The target was a DNA-binding helix-turn-helix protein from Leptospira alstonii.

Target sequence: MEEKLNSFIEAKQYRDSNFRLSDLSLHLGISLHQTSCYLNQHKGISFNDFINHFRIEEAKRIILKSNHNINLNDIALASGFNSYTSFHRSFKKITGISPSRFGKASGGAP

Starting minibinder sequence: SPEAAEAIRQQIMGDFDRLLSEEYPELLDDPRAQELLRRISAGAPAVLTTDPEAQEAVHAAMSGMFDLMPEVEARRRQ

A model of the two together, with the target as the first chain:
């Protein structure tokens, strides 16, 4: 189970904004119900929280790698979000700060 | 471009219209929420820029809107 989950993460399938619970179910080789139960019981989260965690970690990587040369809407799209509002909400929920503050803090001052 | 700025403004404002009407109708007539929506609309194009300072106003307004939602939930429990 964890090995198949790791291969999903390594393939970055979370960047597809159309990626659904059914797609994860197919990747894991178990039913939709078993997939939902696995996430709730072993990870303590919903599918949306699971996928958004990886999307936000991807967004953080893009912010740092781009040296702030990519606008935040393009970062949200590249990370798998289909709306800026959902990206901002998830980013703040997961990191505790806004995307602009994260970029500012990560750039640091000498 | 002016077209991209208007498109992103409409997307963000549409998202908040749906969120408020579907989940937080108490905020539809709240003056604090109305002022925040005005600021979100004015600042929305900044998300198409690379300057975090240009984005601060819209991000503060969006965060302010999200901060009103737990307040509504708490009042529902009274």
């Amino acid at each position: 189970m964890e090995e198949k989950l790791n291969s999903f993460i390594e393939a970055k399938q979370y960047r597809d904004s159309n990626f659904r619970l059914s797609d994860l179910s197919l990747h894991l080789g178990i039913s939709l119900h078993q997939t939902s139960c696995y996430l709730n019981q072993h990870k303590g989260i919903s599918f949306n929280d699971f996928i958004n965690h990886f999307r936000i970690e991807e967004a953080k990587r893009i912010i740092l790698k781009s040296n702030h040369n990519i606008n935040l809407n393009d970062i949200a799209l590249a990370s798998g979000f289909n709306s800026y509002t959902s990206f901002h909400r998830s980013f703040k929920k997961i990191t505790g700060i806004s995307p602009s503050r994260f970029g500012k803090a990560s750039g640091g001052a000498p | 471009s002016p077209e991209a700025a208007e498109a992103i403004r409409q997307q963000i404002m549409g998202d908040f219209d749906r969120l408020l009407s579907e989940e937080y109708p108490e905020l539809l007539d709240d003056p604090r929420a109305q002022e925040l929506l005005r600021r979100i609309s004015a600042g929305a194009p900044a998300v198409l820029t690379t300057d975090p300072e240009a984005q601060e106003a819209v991000h503060a307004a969006m965060s302010g809107m999200f901060d009103l939602m737990p307040e509504v939930e708490a009042r529902r429990r009274q």

All structures and binding outcomes described here were computed, not measured.

The first variant carried Pro52Ile, in the binder's third helix, and ranked higher than the starting design. Proline had rested against the target's Ser100, whereas isoleucine reached its His68, perhaps offering that loop more nonpolar surface. Elsewhere, binder Asp67 gained a salt bridge to target Lys92, while binder Thr50 left target Asn71 and binder Ser63 lost its hydrogen bond to target His88. This variant became the template for further edits.

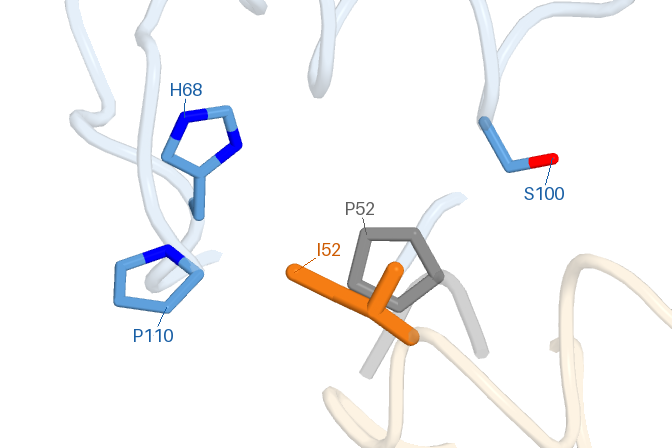
Pro52Ile near target His68, Ser100 and Pro110, with the old side chain in gray, the new one in orange and target residues in blue. Each close-up shows one of several predicted models, with close polar atoms joined by dashes; the text follows the consensus of the predictions, so the two can differ.

Asp15Val, in the first helix, was predicted to destabilize the complex severely. Aspartate had hydrogen-bonded to the target's Ser83 and Thr85, and with valine no reliable binding arrangement emerged. Valine cannot accept hydrogen bonds from those hydroxyl-bearing residues, so the edit probably removed an anchor.

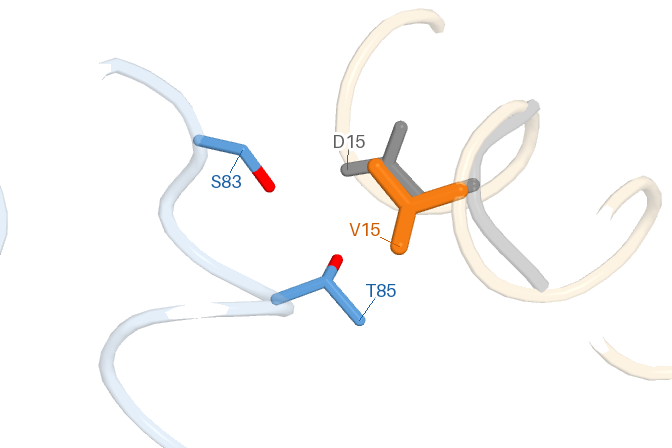
Asp15Val, laid onto the earlier design's pose, with target Ser83 and Thr85.

With Met62His in the third helix, the design ranked far lower. Methionine had lain against target Tyr84, Thr85 and His88; histidine kept only Tyr84 and His88. Binder Glu56 switched partners, and binder Gln11 lost its hydrogen bond to the backbone of target Tyr84. A polar ring was probably a poor substitute for a greasy side chain among these aromatic residues.

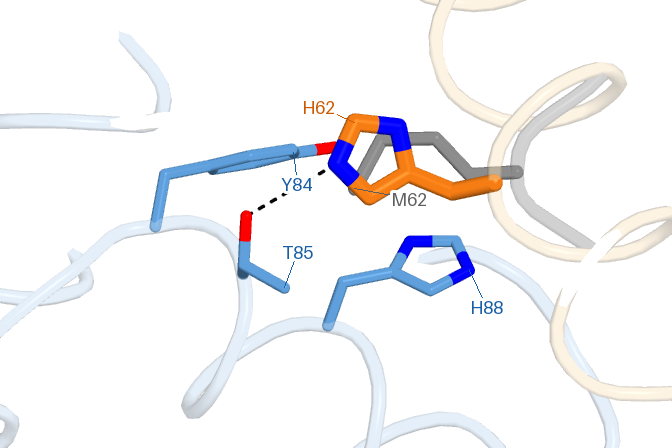
Met62His with target Tyr84, Thr85 and His88.

Phe16Leu, in the first helix, ranked lower than the template. Leucine touched target Thr85 just as phenylalanine had, and the binder even gained contacts through Glu56 and Ser63. The contacts did not explain the drop.

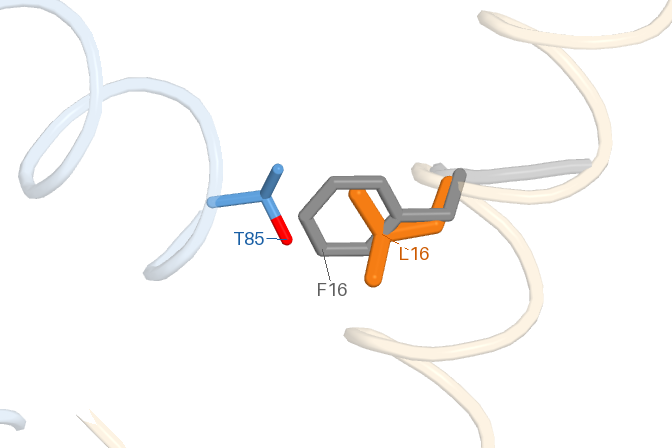
Phe16Leu beside target Thr85.

Ile52Met left the ranking about where it was. Methionine kept the contact with target His68 and extended to Lys104, but the longer reach brought no evident benefit, so the template retained isoleucine.

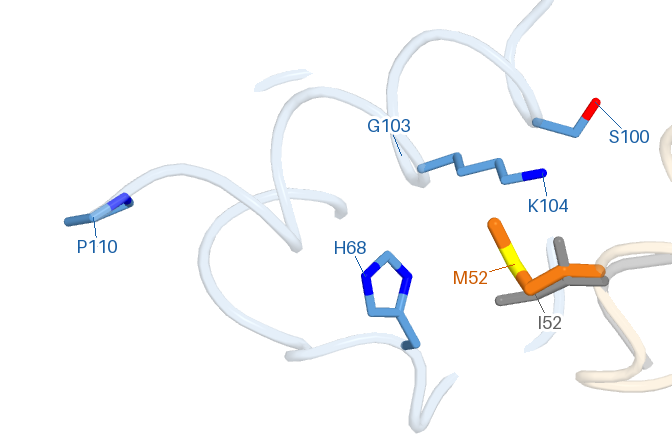
Ile52Met with target His68, Ser100, Gly103 and Lys104.

For Phe66Tyr, in the third helix, predicted stability was essentially unchanged. Phenylalanine had leaned on target His88 and Arg89, while tyrosine touched only Arg89. Binder Met62 also lost contact with target Tyr84, and the salt bridge from binder Asp67 disappeared. Either aromatic ring seemed adequate beside the arginine, and phenylalanine stayed.

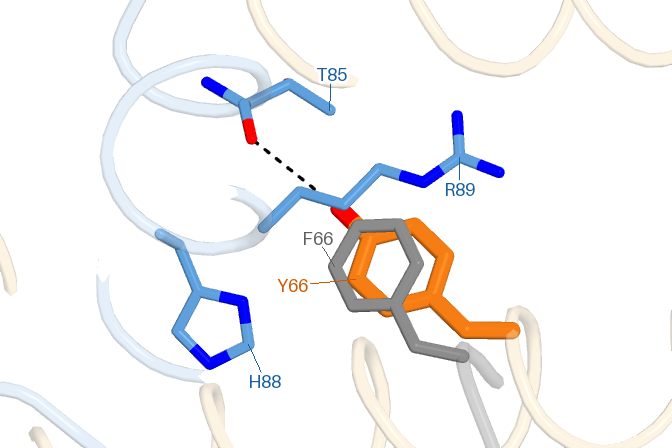
Phe66Tyr with target Thr85, His88 and Arg89.

Ile52Phe ranked about level with the template and was not carried forward. The larger ring added target Leu72, Ser100 and Gly103 to the His68 contact, and binder Glu53 formed a salt bridge with target Lys104. However, binder Val47 lost its backbone hydrogen bond to target Leu72. Covering more of this surface did not in itself improve the design.

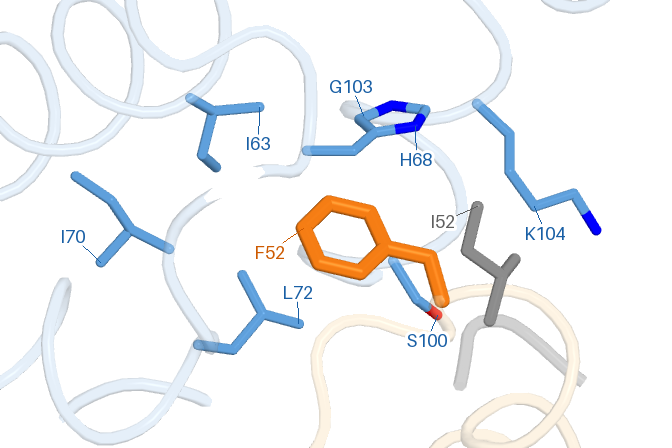
Ile52Phe with target His68, Ile70, Leu72, Ser100, Gly103 and Lys104.

Gln55Met, in the third helix, was predicted neither to stabilize nor to destabilize the complex appreciably. Both side chains rested on target Leu72, suggesting that glutamine's aliphatic stem already served there. Binder Ser63 regained its hydrogen bond to target His88, while binder Val47 lost its backbone bond to Leu72. Glutamine was retained.

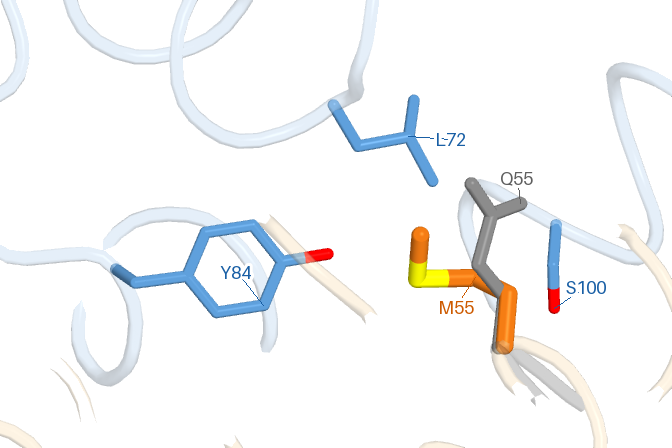
Gln55Met with target Leu72, Tyr84 and Ser100.

The Asp15Gln variant ranked lower. Glutamine still touched target Ser83 and Thr85 but hydrogen-bonded to neither. Together with the valine result, this suggested that polarity alone was insufficient and that the site suited aspartate's short reach and charged carboxylate.

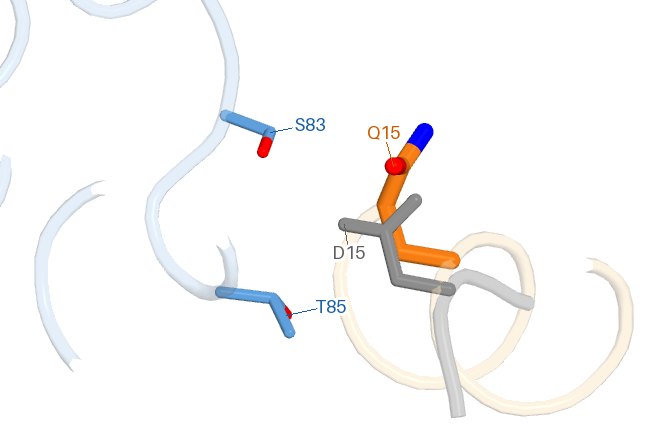
Asp15Gln with target Ser83 and Thr85.

His59Asp, in the third helix, was predicted to stabilize the complex. Histidine had hydrogen-bonded to target Tyr84 and Ser100. Aspartate kept those partners and added hydrogen bonds to His88 and the backbone of Ser100, while giving up packing against Tyr84 and Pro99. Binder Gln11 lost its bond to the target backbone. Target Ser100 lies near the start of a helix, where exposed backbone NH groups often favor a carboxylate, which may explain the gain. This variant became the new template.

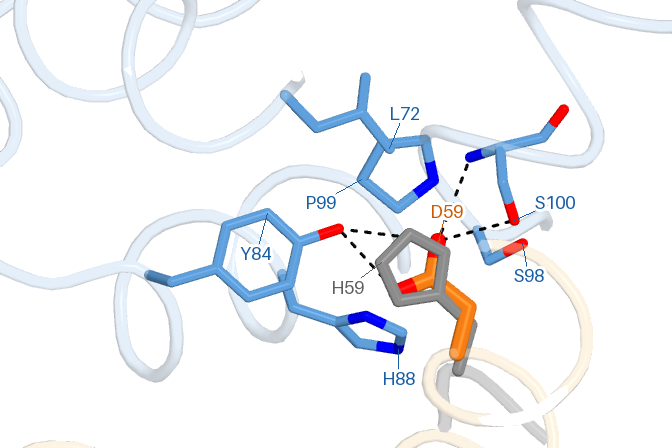
His59Asp with target Tyr84, His88, Ser98, Pro99 and Ser100.

Met62Lys sent the design far down the ranking. The binder was modelled in a different pose, with lysine away from target Tyr84, Thr85 and His88 and instead hydrogen-bonded to the backbone of target Ile63, Leu64, Ser66 and Ser106. The original site probably could not accommodate a buried positive charge, in keeping with its poor response to histidine's polar ring.

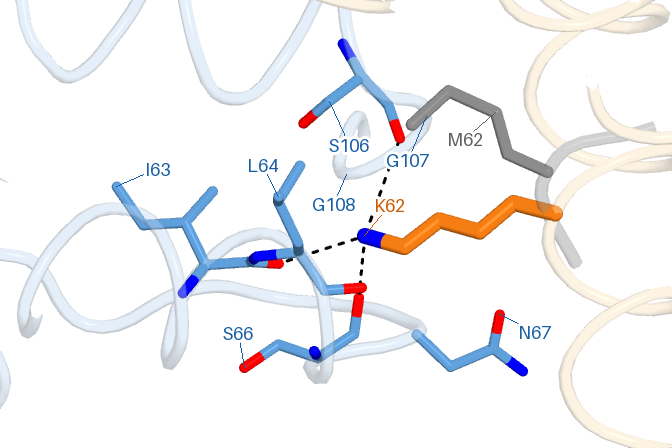
Met62Lys, with the old binder laid onto the new pose, near target Ile63, Leu64, Ser66, Ser106 and Gly107.

Leu19Met, in the first helix, made little difference to the ranking. Leucine had lain against target Arg89, whereas methionine only grazed Arg89 and Thr85. This contact appeared to be peripheral, and leucine remained.

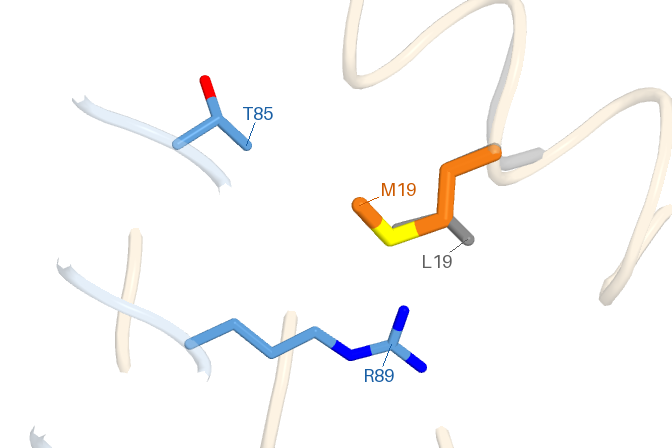
Leu19Met with target Thr85 and Arg89.

After Leu48Gln, in the second helix, predicted stability stayed about the same. The residue's backbone hydrogen bond to target Asn71 survived, although its packing on Asn73 was lost, as was that of binder Ile12 on target Tyr84. The main chain may have mattered more than the side chain here. The edit was not adopted.

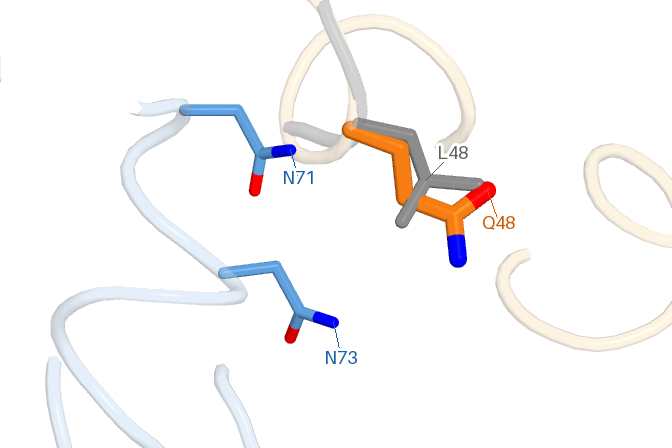
Leu48Gln with target Asn71 and Asn73.

Ile12Thr, in the first helix, also ranked alongside the template, which kept isoleucine. The smaller threonine no longer reached target Tyr84 and only brushed Thr85, while binder Gln11 gained a hydrogen bond to the backbone of target Asn82. The isoleucine contact was apparently dispensable, or its loss was offset.

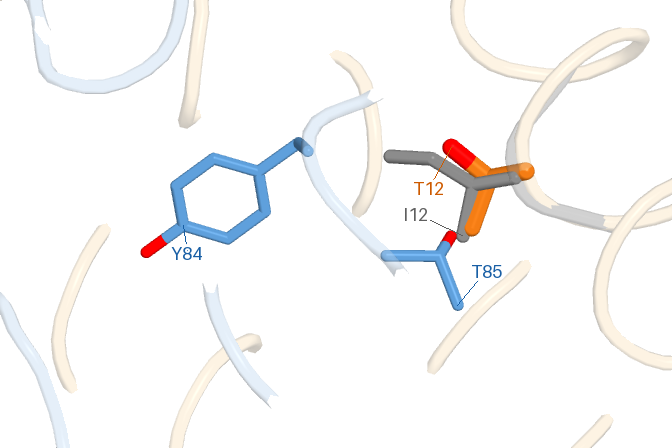
Ile12Thr with target Tyr84 and Thr85.

With Phe16Gln, the ranking hardly moved. Glutamine made only glancing contact with target Thr85, and binder Leu19 came away from target Arg89. Leucine had kept the Thr85 contact yet ranked lower, albeit on the earlier template, so no simple rule of size or hydrophobicity described this position. Phenylalanine stayed.

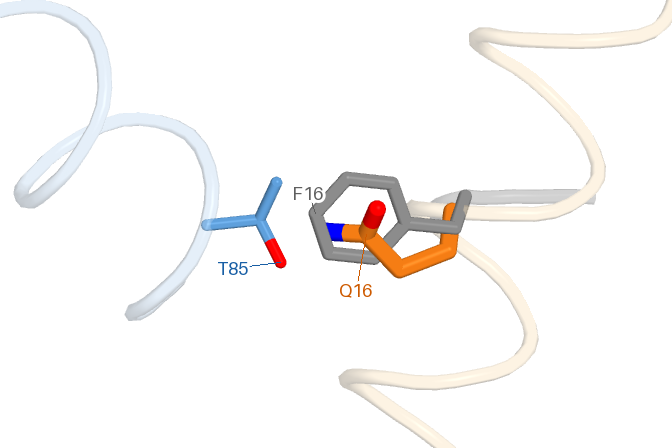
Phe16Gln beside target Thr85.

Val47Gln, in the second helix, had no clear effect on predicted stability and was set aside. Valine had made backbone hydrogen bonds with target Leu72 and Asn73 and packed against Asn73 and Tyr84. Glutamine preserved the Asn73 bond and the Tyr84 contact. New contacts, from binder Ile8 to target Asn73 and from binder Gln11 to the backbone of target Asn82, may have made up for the rest.

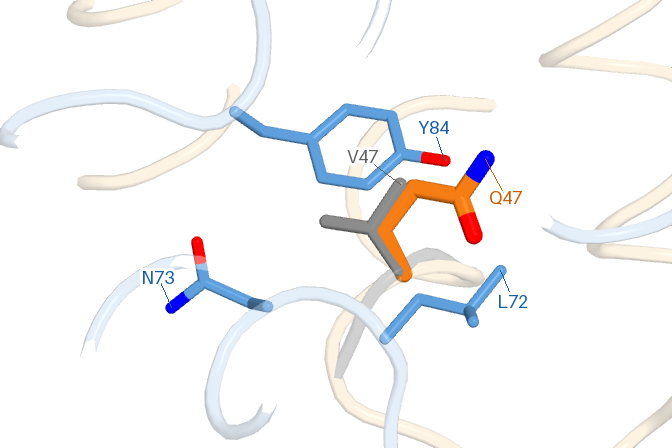
Val47Gln with target Leu72, Asn73 and Tyr84.

The Met62Ile variant ranked about the same as the template, so methionine remained. Isoleucine touched target Tyr84 and His88 but not Thr85, which binder Phe66 now reached. Histidine had kept the same partners and fared far worse, suggesting that nonpolar character mattered more at this position than touching Thr85.

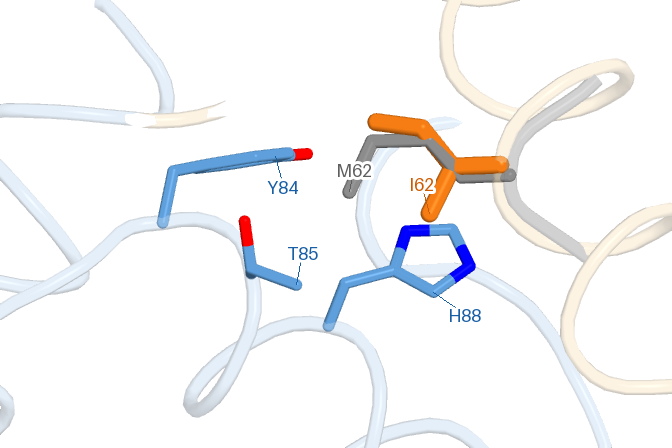
Met62Ile with target Tyr84, Thr85 and His88.

Ile52Pro, which restored the starting residue, left the ranking essentially unchanged. Proline lost the contact with target His68 and found no lasting partner. Binder Glu56 gained a salt bridge to target Arg101, while binder Thr50 left target Asn69. Isoleucine's earlier advantage was thus not evident once Asp59 was present, which cautioned against treating the His68 contact as essential. The template kept isoleucine.

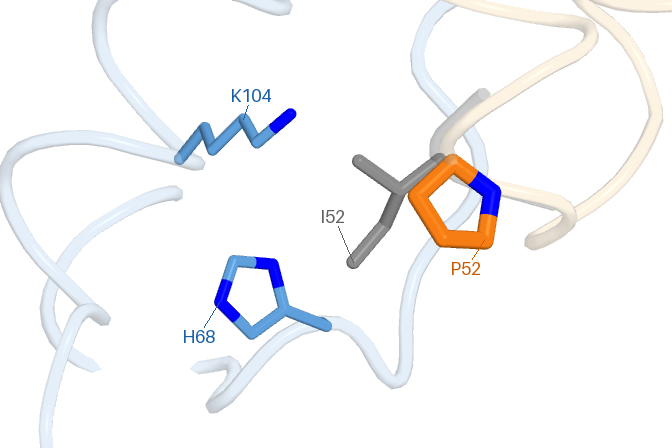
Ile52Pro with target His68 and Lys104.

The best design overall combined Pro52Ile and His59Asp. It ranked far higher than the starting design, and its interface was predicted with confidence.

Final sequence: SPEAAEAIRQQIMGDFDRLLSEEYPELLDDPRAQELLRRISAGAPAVLTTDIEAQEAVDAAMSGMFDLMPEVEARRRQ

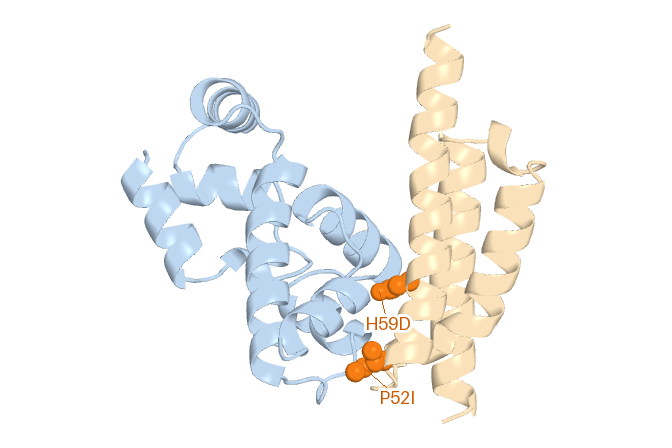
The whole final complex, with the target in pale blue, the binder in pale orange and the side chains changed by Pro52Ile and His59Asp as orange spheres.

Against this target, the predictions favored a nonpolar contact flanked by short acidic side chains. Binder position 15 did best with aspartate, hydrogen-bonded to target Ser83 and Thr85. Position 59 also preferred aspartate, which engaged target Tyr84, His88 and Ser100. Between these anchors, position 62 called for a hydrophobic residue, methionine or isoleucine, against target Tyr84 and His88.

The surrounding positions were more forgiving. Binder residues 47 and 48 met target Asn71 to Asn73 largely through backbone hydrogen bonds, and each tolerated glutamine. Position 66 accepted phenylalanine or tyrosine beside target Arg89. Isoleucine at 52 helped before Asp59 was introduced, but larger side chains added nothing clear, and positions 12, 19 and 55 were indifferent to the edits tried. The predictions argued against valine or glutamine at 15, histidine or lysine at 62 and, for reasons the contacts did not reveal, leucine at 16.